Mutating a nanobody against an anti-sigma factor antagonist

The starting design is a nanobody that sits against a largely helical patch of an anti-sigma factor antagonist from Eubacteriales, mainly using its CDR2 and CDR3 loops. All structures and outcomes here are computed, with binding judged from predicted complexes rather than measured. Residues are numbered sequentially along each chain, without an antibody numbering scheme.

Target: MLDINMKENGKELTVELKGELNVGTSPELEQALKGKLEEVDKLIFDLSGLEYISSAGLRVLLFSHQTVSKNGTMIIRNLTDEVKDIFEVTGFSDAMNIE

Starting nanobody: QVQLQESGGGLVQAGGSLRLSCAASGGISSFNVLAWFRQAPGKAREFAAGIDLVIGLSDYEDSVKGRFTISRDNAKNTMYLQMNSLKPEDTAVYYCAAKTGLVLFSPWAPENLDYWGKGTQVTVSS

Here is the predicted structure of the unmutated complex.
């Protein structure tokens, strides 16, 4: 189960995720982001409600980072303990801008 | 040319275990992802488990998580699926699959996988 809440403010996009970003739900986030990343200066993922992330989920974040970083900045906020551990073992802690 | 060959299927009672093997041949060393899919009678082929060799994690479909474990022996270029606590609904033909090129996202969508084995039957009796 994944809840996606998106807020647009000019060229800033905030994406709040609640639940799990897993094999079954990663396509939902992928679809929600379709066509939105190329025009933003700042992309914020608020992961305070995210309990789990799979490899499929990490690829969505990686693609988002690669896309936005051409002309802007991606920030990840409020990692839960479980997701933080996954970020550490995969190297995302060092690759991503985490607040 | 990559060729994938599954083995280890068979008949097992509910609650039992099986281990499937997928041997890769043809000299390909640069896999991006490796996966097991399954197809039950009358249903579409669905993802069961996979190893993302770029990210370095394994993913599982929710219905098998905690019961199935995917692994790989790098030296033998062989992937395994350990299936424990088997249920009749796990009855299916199991396919191994792989991709050598870049996968941006949706790594477990079957249309993004280039190489497929011929499948091995797993039947779980009640």
């Amino acid at each position: 189960m994944l809840d996606i809440n998106m807020k647009e403010n000019g060229k800033e996009l905030t994406v709040e995720l609640k639940g799990e970003l897993n094999v079954g739900t990663s396509p939902e986030l992928e679809q929600a982001l379709k066509g939105k990343l190329e025009e933003v200066d700042k992309l914020i993922f608020d992961l305070s409600g995210l309990e789990y992330i799979s490899s499929a989920g990490l690829r969505v974040l990686l693609f988002s980072h690669q896309t936005v970083s051409k002309n802007g900045t991606m920030i990840i906020r409020n990692l839960t303990d479980e997701v933080k551990d996954i970020f550490e073992v995969t190297g995302f802690s060092d690759a991503m801008n985490i607040e | 040319q990559v060729q994938l060959q599954e083995s280890g299927g068979g008949l097992v009672q509910a609650g039992g275990s099986l281990r499937l093997s997928c041997a890769a041949s043809g000299g390909i060393s640069s896999f991006n992802v490796l996966a097991w899919f399954r197809q039950a009678p009358g249903k579409a082929r669905e993802f069961a488990a996979g190893i993302d060799l770029v990210i370095g994690l394994s993913d599982y479909e929710d219905s098998v998580k905690g019961r199935f474990t995917i692994s790989r022996d790098n030296a033998k270029n062989t992937m395994y699926l350990q299936m424990n606590s088997l249920k009749p609904e796990d009855t299916a033909v199991y396919y191994c699959a792989a991709k050598t090129g870049l996968v941006l996202f949706s790594p477990w969508a079957p249309e993004n996988l280039d190489y497929w084995g011929k499948g091995t039957q797993v039947t779980v009796s009640s």

In CDR2, the binder's Asp52 forms a salt bridge with target Arg59, Asp59 hydrogen-bonds to the backbone of target Ser55 and Ala56, and Ile55 and Leu57 lie near target Thr90. CDR3 spreads from target Val23 across to Phe63, while Asn32 in CDR1 hydrogen-bonds to target Arg59. Every mutation is on the binder, and each mutant is built on and compared with the current lead, initially this design.

For the mutant with Ile55→Val, Leu57→Gly and Val103→Thr, predicted binding strength shrinks sharply. No reliable pose emerges. Ile55 rested against target Ser55, Leu58, Arg59, Thr90 and Phe92, and Leu57 against Ser55 and Thr90, so trimming both plausibly uncovers a partly greasy patch. Val103 bonded to target Arg59 through its backbone, which threonine could also do.

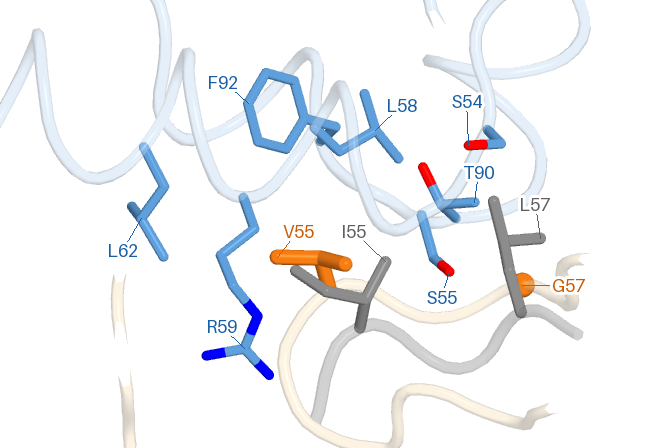
Ile55→Val and Leu57→Gly near target Leu58, Thr90 and Phe92, with old side chains gray, new ones orange and target residues blue. Only one of the repeated predictions is pictured each time, with dashes for its possible hydrogen bonds; a bond that most other predictions lack is treated as absent in the text.

With Asp59→Leu in place, the binder is predicted to bind far more loosely. The model cannot settle on a placement. The aspartate nestled against target Val23, Ser54 and Ser55 and accepted hydrogen bonds from the backbone of Ser55 and Ala56. Leucine is similar in size but cannot accept these bonds, which probably explains the loss.

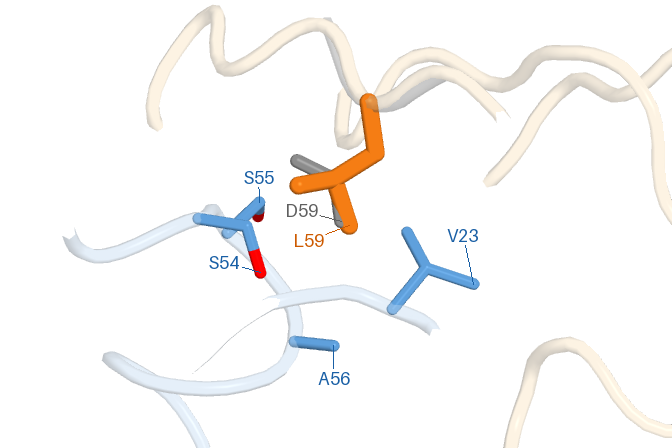
Asp59→Leu, laid onto the lead's pose, beside target Val23, Ser54, Ser55 and Ala56.

Owing to Asp52→Tyr, Ile55→Met and Val103→Gln, the modelled complex weakens greatly. Its arrangement becomes uncertain. Tyrosine cannot reproduce Asp52's salt bridge to target Arg59, and flexible methionine may fill Ile55's spot less neatly, but the three effects cannot be separated.

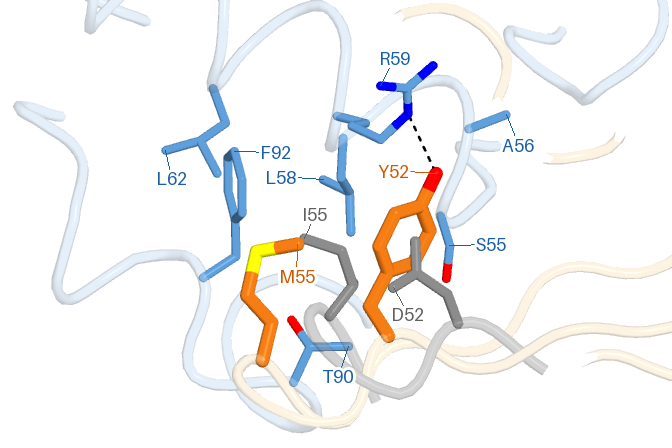
Ile55→Met and Asp52→Tyr near target Ser55, Arg59, Thr90 and Phe92.

Val33→His, Asp59→Ile and Phe105→Pro leave the predicted hold much looser than the current lead's. There is no dependable pose to inspect. Val33 only grazed target Arg59, but isoleucine removes Asp59's hydrogen-bonding group, and proline cannot span target Glu30, Val60 and Phe63 as Phe105 did.

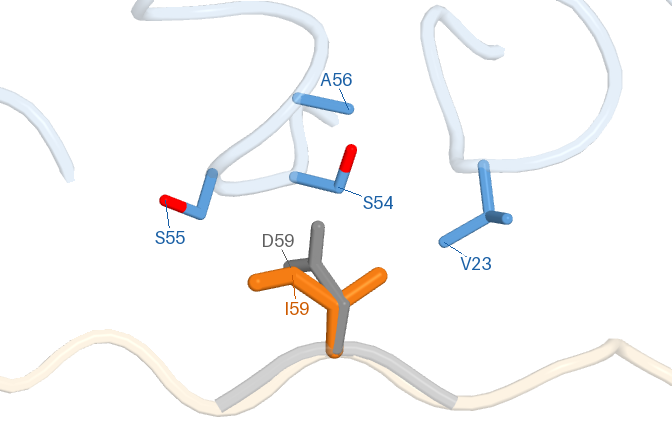
Asp59→Ile, overlaid on the lead's pose, with target Val23, Ser54, Ser55 and Ala56.

For Leu57→Phe with Asp59→Asn, computed binding strength falls steeply. The docking is again unresolved. Asparagine keeps aspartate's shape but loses its charge, which may matter when facing backbone NH groups at the start of a target helix. The larger ring at 57 could equally be crowding target Ser55 and Thr90.

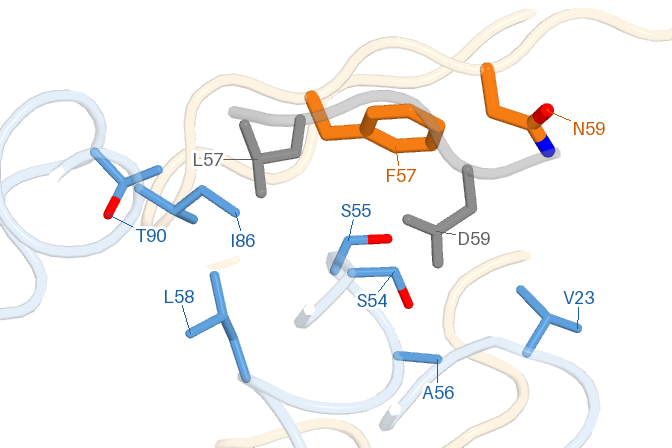
Leu57→Phe and Asp59→Asn near target Ser55, Ala56, Ile86 and Thr90.

Once Asp52→Tyr and Leu104→Met are introduced, the binder is expected to bind much more loosely. It finds no convincing position. Methionine is a mild substitute for the leucine that leaned on target Phe63, so suspicion falls on losing Asp52's bonds to target Ser55 and Arg59, though that mutation is not tested alone.

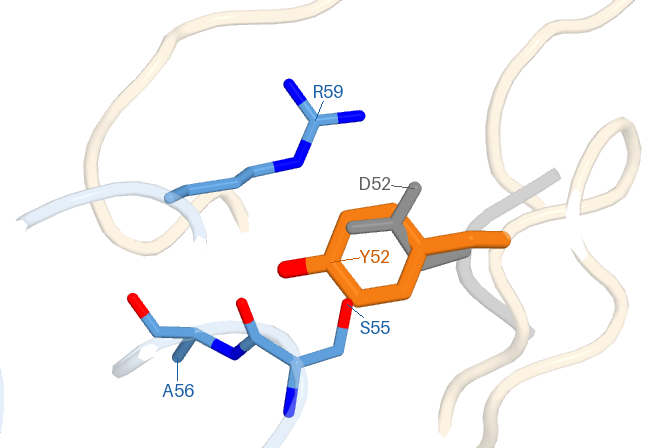
Asp52→Tyr, placed on the lead's pose, beside target Ser55, Ala56 and Arg59.

Owing to Lys99→Thr, Phe105→Leu and Leu113→Phe, the predicted complex strengthens greatly. This mutant becomes the current lead. Leu105 touches target Glu30, Val60 and Phe63 just as phenylalanine did, and neighbouring Leu104 now also reaches target Arg59 and Leu62. Positions 99 and 113 have no lasting target contact before or after. CDR3 may be settling more snugly, but this comparison cannot say which mutation is responsible.

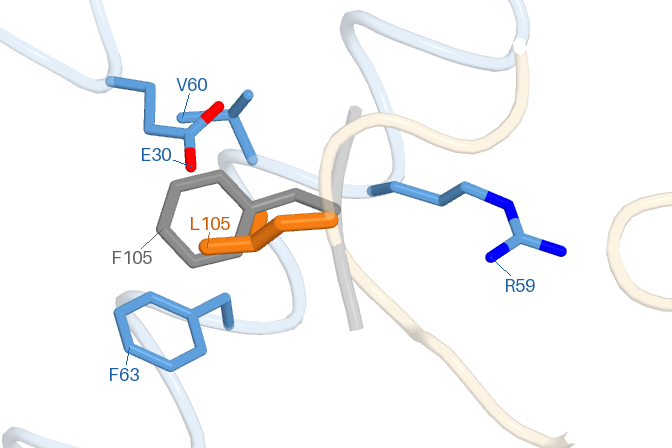
Phe105→Leu among target Glu30, Arg59, Val60 and Phe63.

Ser58→Asn and Thr100→Ser leave the modelled hold tighter than the current lead's. Both are carried forward. Neither position makes steady contact with the target in either form, so the contacts do not explain the gain.

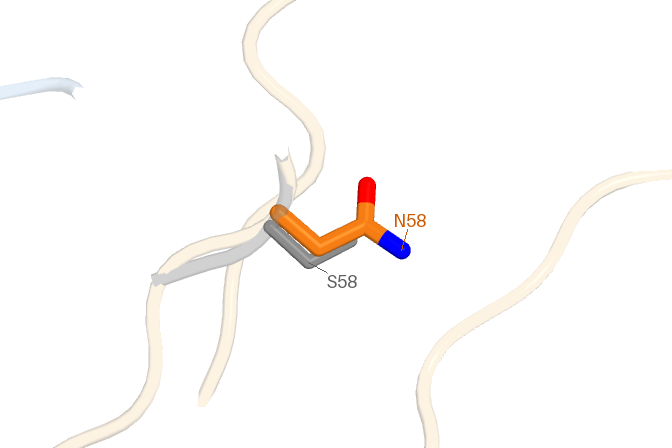
Ser58→Asn, with no target residue close enough to draw.

For Asp52→Gln, Asp59→Gln and Leu105→Tyr, predicted binding strength drops heavily. No trustworthy complex forms. Both aspartates give way to longer, neutral side chains, giving up the charge pairing with target Arg59 and probably disturbing the bonds to the target backbone. Tyrosine also brings a large ring to the site by target Val60.

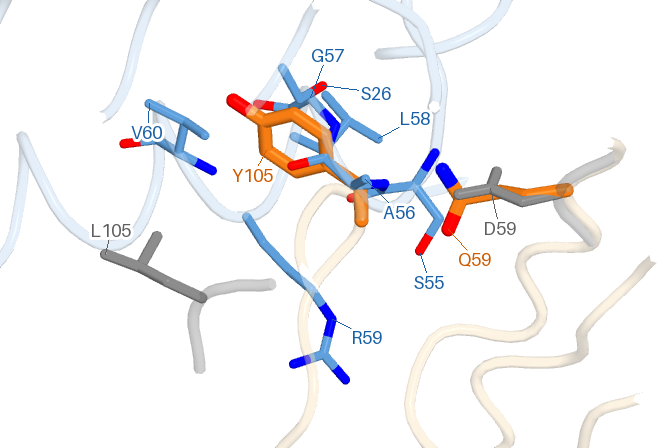
Leu105→Tyr and Asp59→Gln, laid onto the lead's pose, near target Ser55, Ala56, Arg59 and Val60.

With Asp59→Ser, Pro107→Trp and Trp108→Phe, the binder is computed to bind far more loosely. Its placement is unclear. Serine may be too short for Asp59's hydrogen bonds, tryptophan is bulky for the spot where Pro107 met target Ala56 and Arg59, and phenylalanine offers target Val23 less surface than Trp108 did.

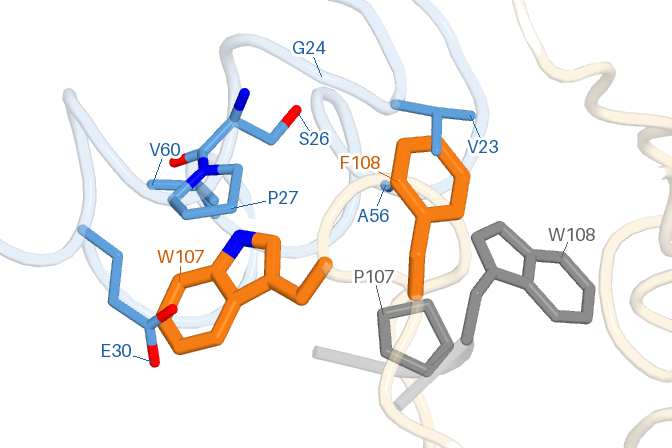
Pro107→Trp and Trp108→Phe, overlaid on the lead's pose, near target Val23, Pro27, Glu30 and Ala56.

Owing to Leu57→Ile, Val103→Leu and Leu105→Phe, the modelled complex weakens severely. Although all three stay hydrophobic, the prediction yields no firm pose. Shape may be the issue, whether against target Thr90 at position 57, beside target Arg59 at 103, or against target Val60 and Phe63 at 105.

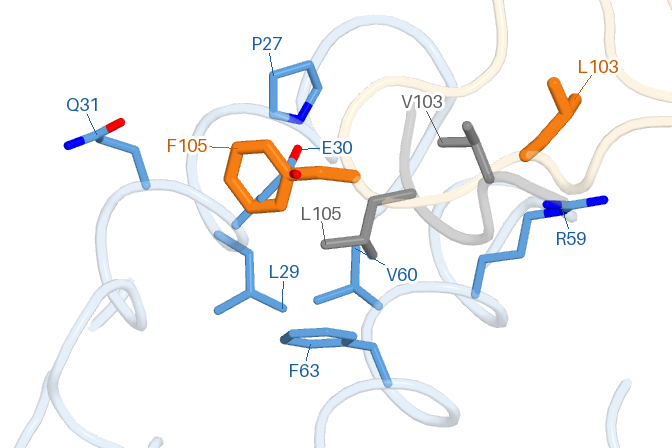
Leu105→Phe and Val103→Leu, placed on the lead's pose, near target Glu30, Arg59, Val60 and Phe63.

Val54→Asp, Leu57→His and Leu105→Glu leave the expected hold far looser than the current lead's. The chains have no well-defined fit. Val54 only brushed target Arg59, while Leu57 lay against target Ser55 and Thr90. Glutamate at 105 would put a negative charge beside target Glu30 and on hydrophobic Val60 and Phe63, a likely mismatch.

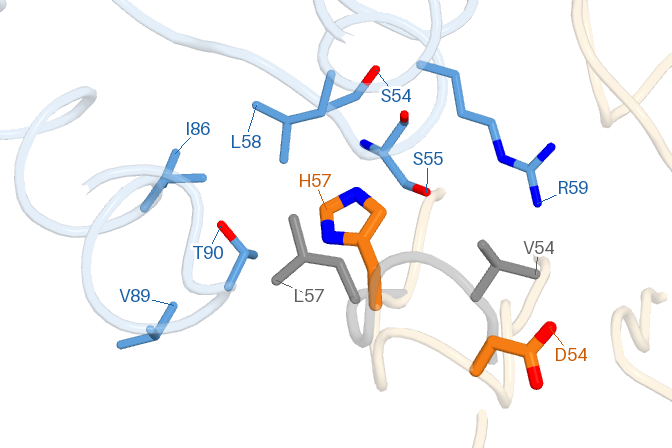
Leu57→His and Val54→Asp, laid onto the lead's pose, near target Ser55, Arg59, Val89 and Thr90.

For Asp59→Pro, Leu105→Glu and Pro107→Ala, predicted binding strength shrinks drastically. The pose cannot be pinned down. Proline has no side-chain acceptor for the backbone of target Ser55 and Ala56, glutamate again faces target Glu30, and alanine offers less surface than Pro107. Any of these could contribute.

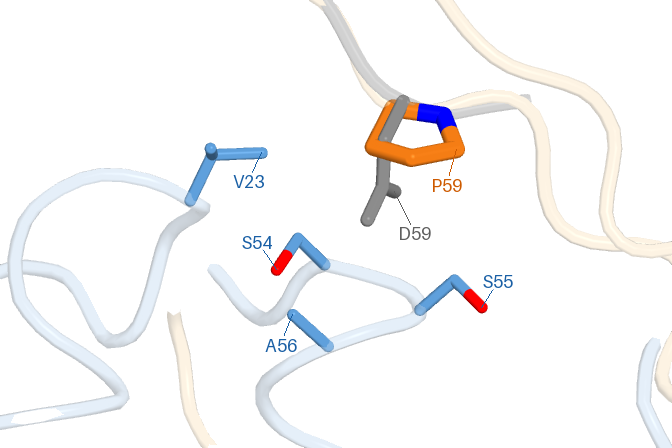
Asp59→Pro, overlaid on the lead's pose, beside target Val23, Ser54, Ser55 and Ala56.

Once Val33→Leu is introduced, the binder is predicted to bind more tightly. This mutant takes over as the current lead. The CDR1 residue still only skims target Arg59, and the changes appear elsewhere. Binder Ile55 regains its starting contact with target Thr90, framework Lys65 meets target Tyr52, and Leu104 no longer presses on target Arg59. The longer side chain may act indirectly, adjusting how the binder sits.

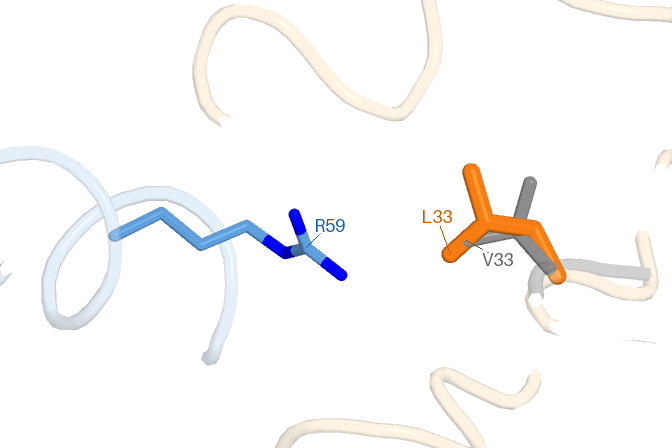
Val33→Leu beside target Arg59.

With Leu104→Thr, the computed complex holds together about as before. The current lead stays. Threonine keeps the backbone hydrogen bond to target Arg59 and the contact with Phe63 but no longer reaches Leu62, and binder Ile55 slips off target Thr90. A backbone bond needs no particular side chain, which may explain the tolerance.

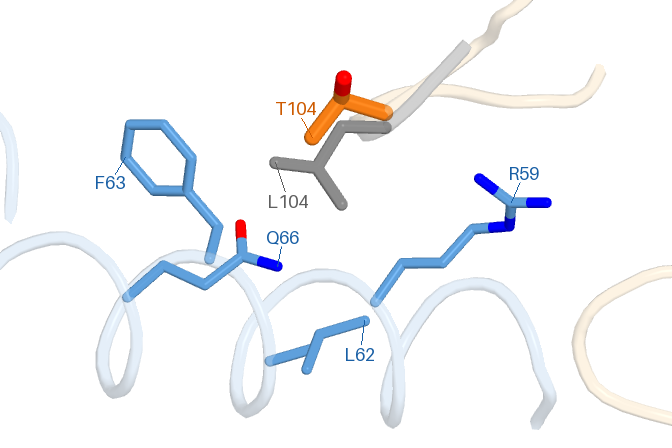
Leu104→Thr near target Arg59, Leu62, Phe63 and Gln66.

Leu105→Val and Pro107→Ala leave the predicted hold looser than the current lead's. Val105 still touches target Glu30 and Phe63 but falls short of Val60, while Ala107 keeps target Arg59 and loses Ala56. Both smaller side chains appear to leave the helix surface less well covered, and their shares of the loss are unknown.

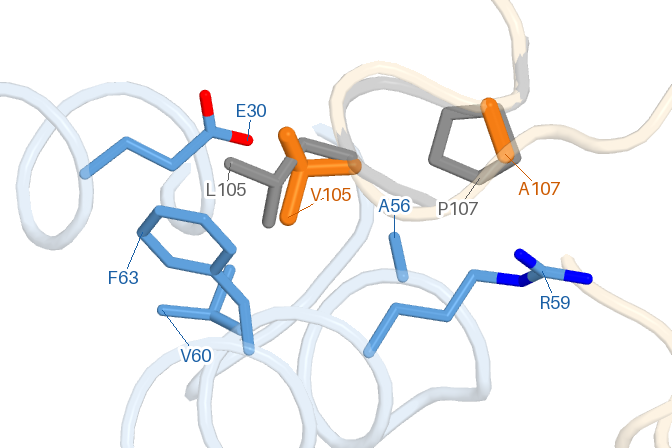
Leu105→Val and Pro107→Ala near target Glu30, Ala56, Arg59, Val60 and Phe63.

For Leu105→Phe alone, modelled binding strength falls sharply. The ring touches the same target residues as leucine, Glu30, Val60 and Phe63, but binder Lys65 loses target Tyr52. Those contacts hardly explain so large a drop, though the ring may seat the binder differently. This reversal isolates a predicted preference for leucine here, suggesting that Phe105→Leu contributed to the earlier gain.

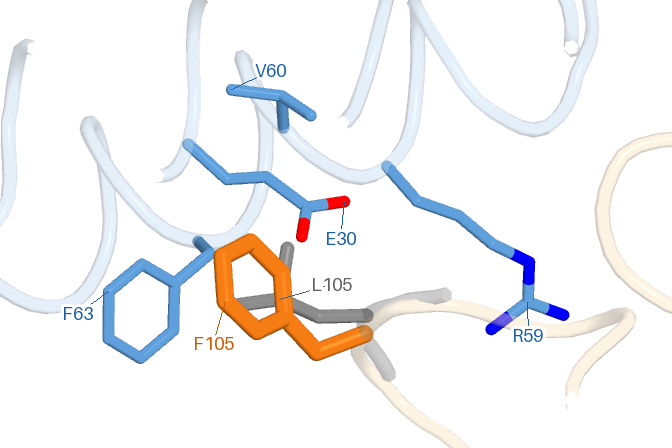
Leu105→Phe among target Glu30, Arg59, Val60 and Phe63.

With Ile55→Glu and Asp59→Arg in place, the binder is expected to bind far more loosely. No credible pose remains. Glutamate brings charge to Ile55's site by target Leu58 and Phe92. Arginine swaps a compact hydrogen-bond acceptor for a long, positive donor, seemingly a poor partner for the backbone of target Ser55 and Ala56.

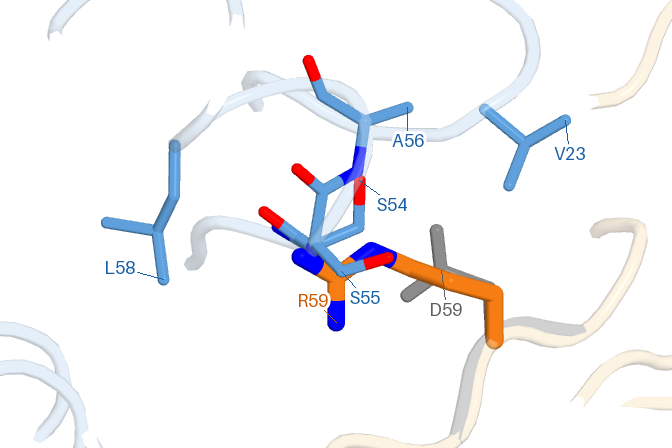
Asp59→Arg, laid onto the lead's pose, near target Val23, Ser54, Ser55 and Ala56.

The best design overall carries Val33→Leu, Ser58→Asn, Lys99→Thr, Thr100→Ser, Phe105→Leu and Leu113→Phe. It is predicted to bind far better than the start, with a confidently modelled interface.

Final nanobody: QVQLQESGGGLVQAGGSLRLSCAASGGISSFNLLAWFRQAPGKAREFAAGIDLVIGLNDYEDSVKGRFTISRDNAKNTMYLQMNSLKPEDTAVYYCAATSGLVLLSPWAPENFDYWGKGTQVTVSS

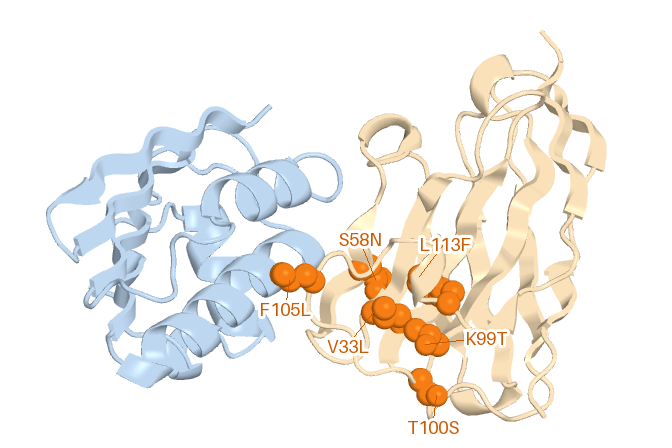
The whole final complex, with the target pale blue, the binder pale orange and side chains that differ from the start as orange spheres.

Against this target, the predictions favor two acidic anchors in CDR2: Asp59 facing the backbone of target Ser55 and Ala56, and Asp52 paired with target Arg59. Every mutant replacing either loses its pose, although only Asp59 is tested alone. Beside them, the favored designs keep hydrophobic Ile55 and Leu57 over the patch around target Thr90, with Phe47 and Trp108 covering target Val23.

In CDR3, the predictions favor leucine at 105, which reaches target Val60 without the bulk of a ring. They also favor keeping Pro107 against target Ala56, Ser106 bonded to target Glu30, and the backbone of 103 and 104 bonded to target Arg59. Position 104 accepts leucine or threonine, and leucine beats valine at 33, on the interface's edge. The changes to avoid are removing the aspartates, restoring phenylalanine at 105 and, on the evidence of combined mutations only, shrinking or charging the hydrophobic side chains at 55 and 105.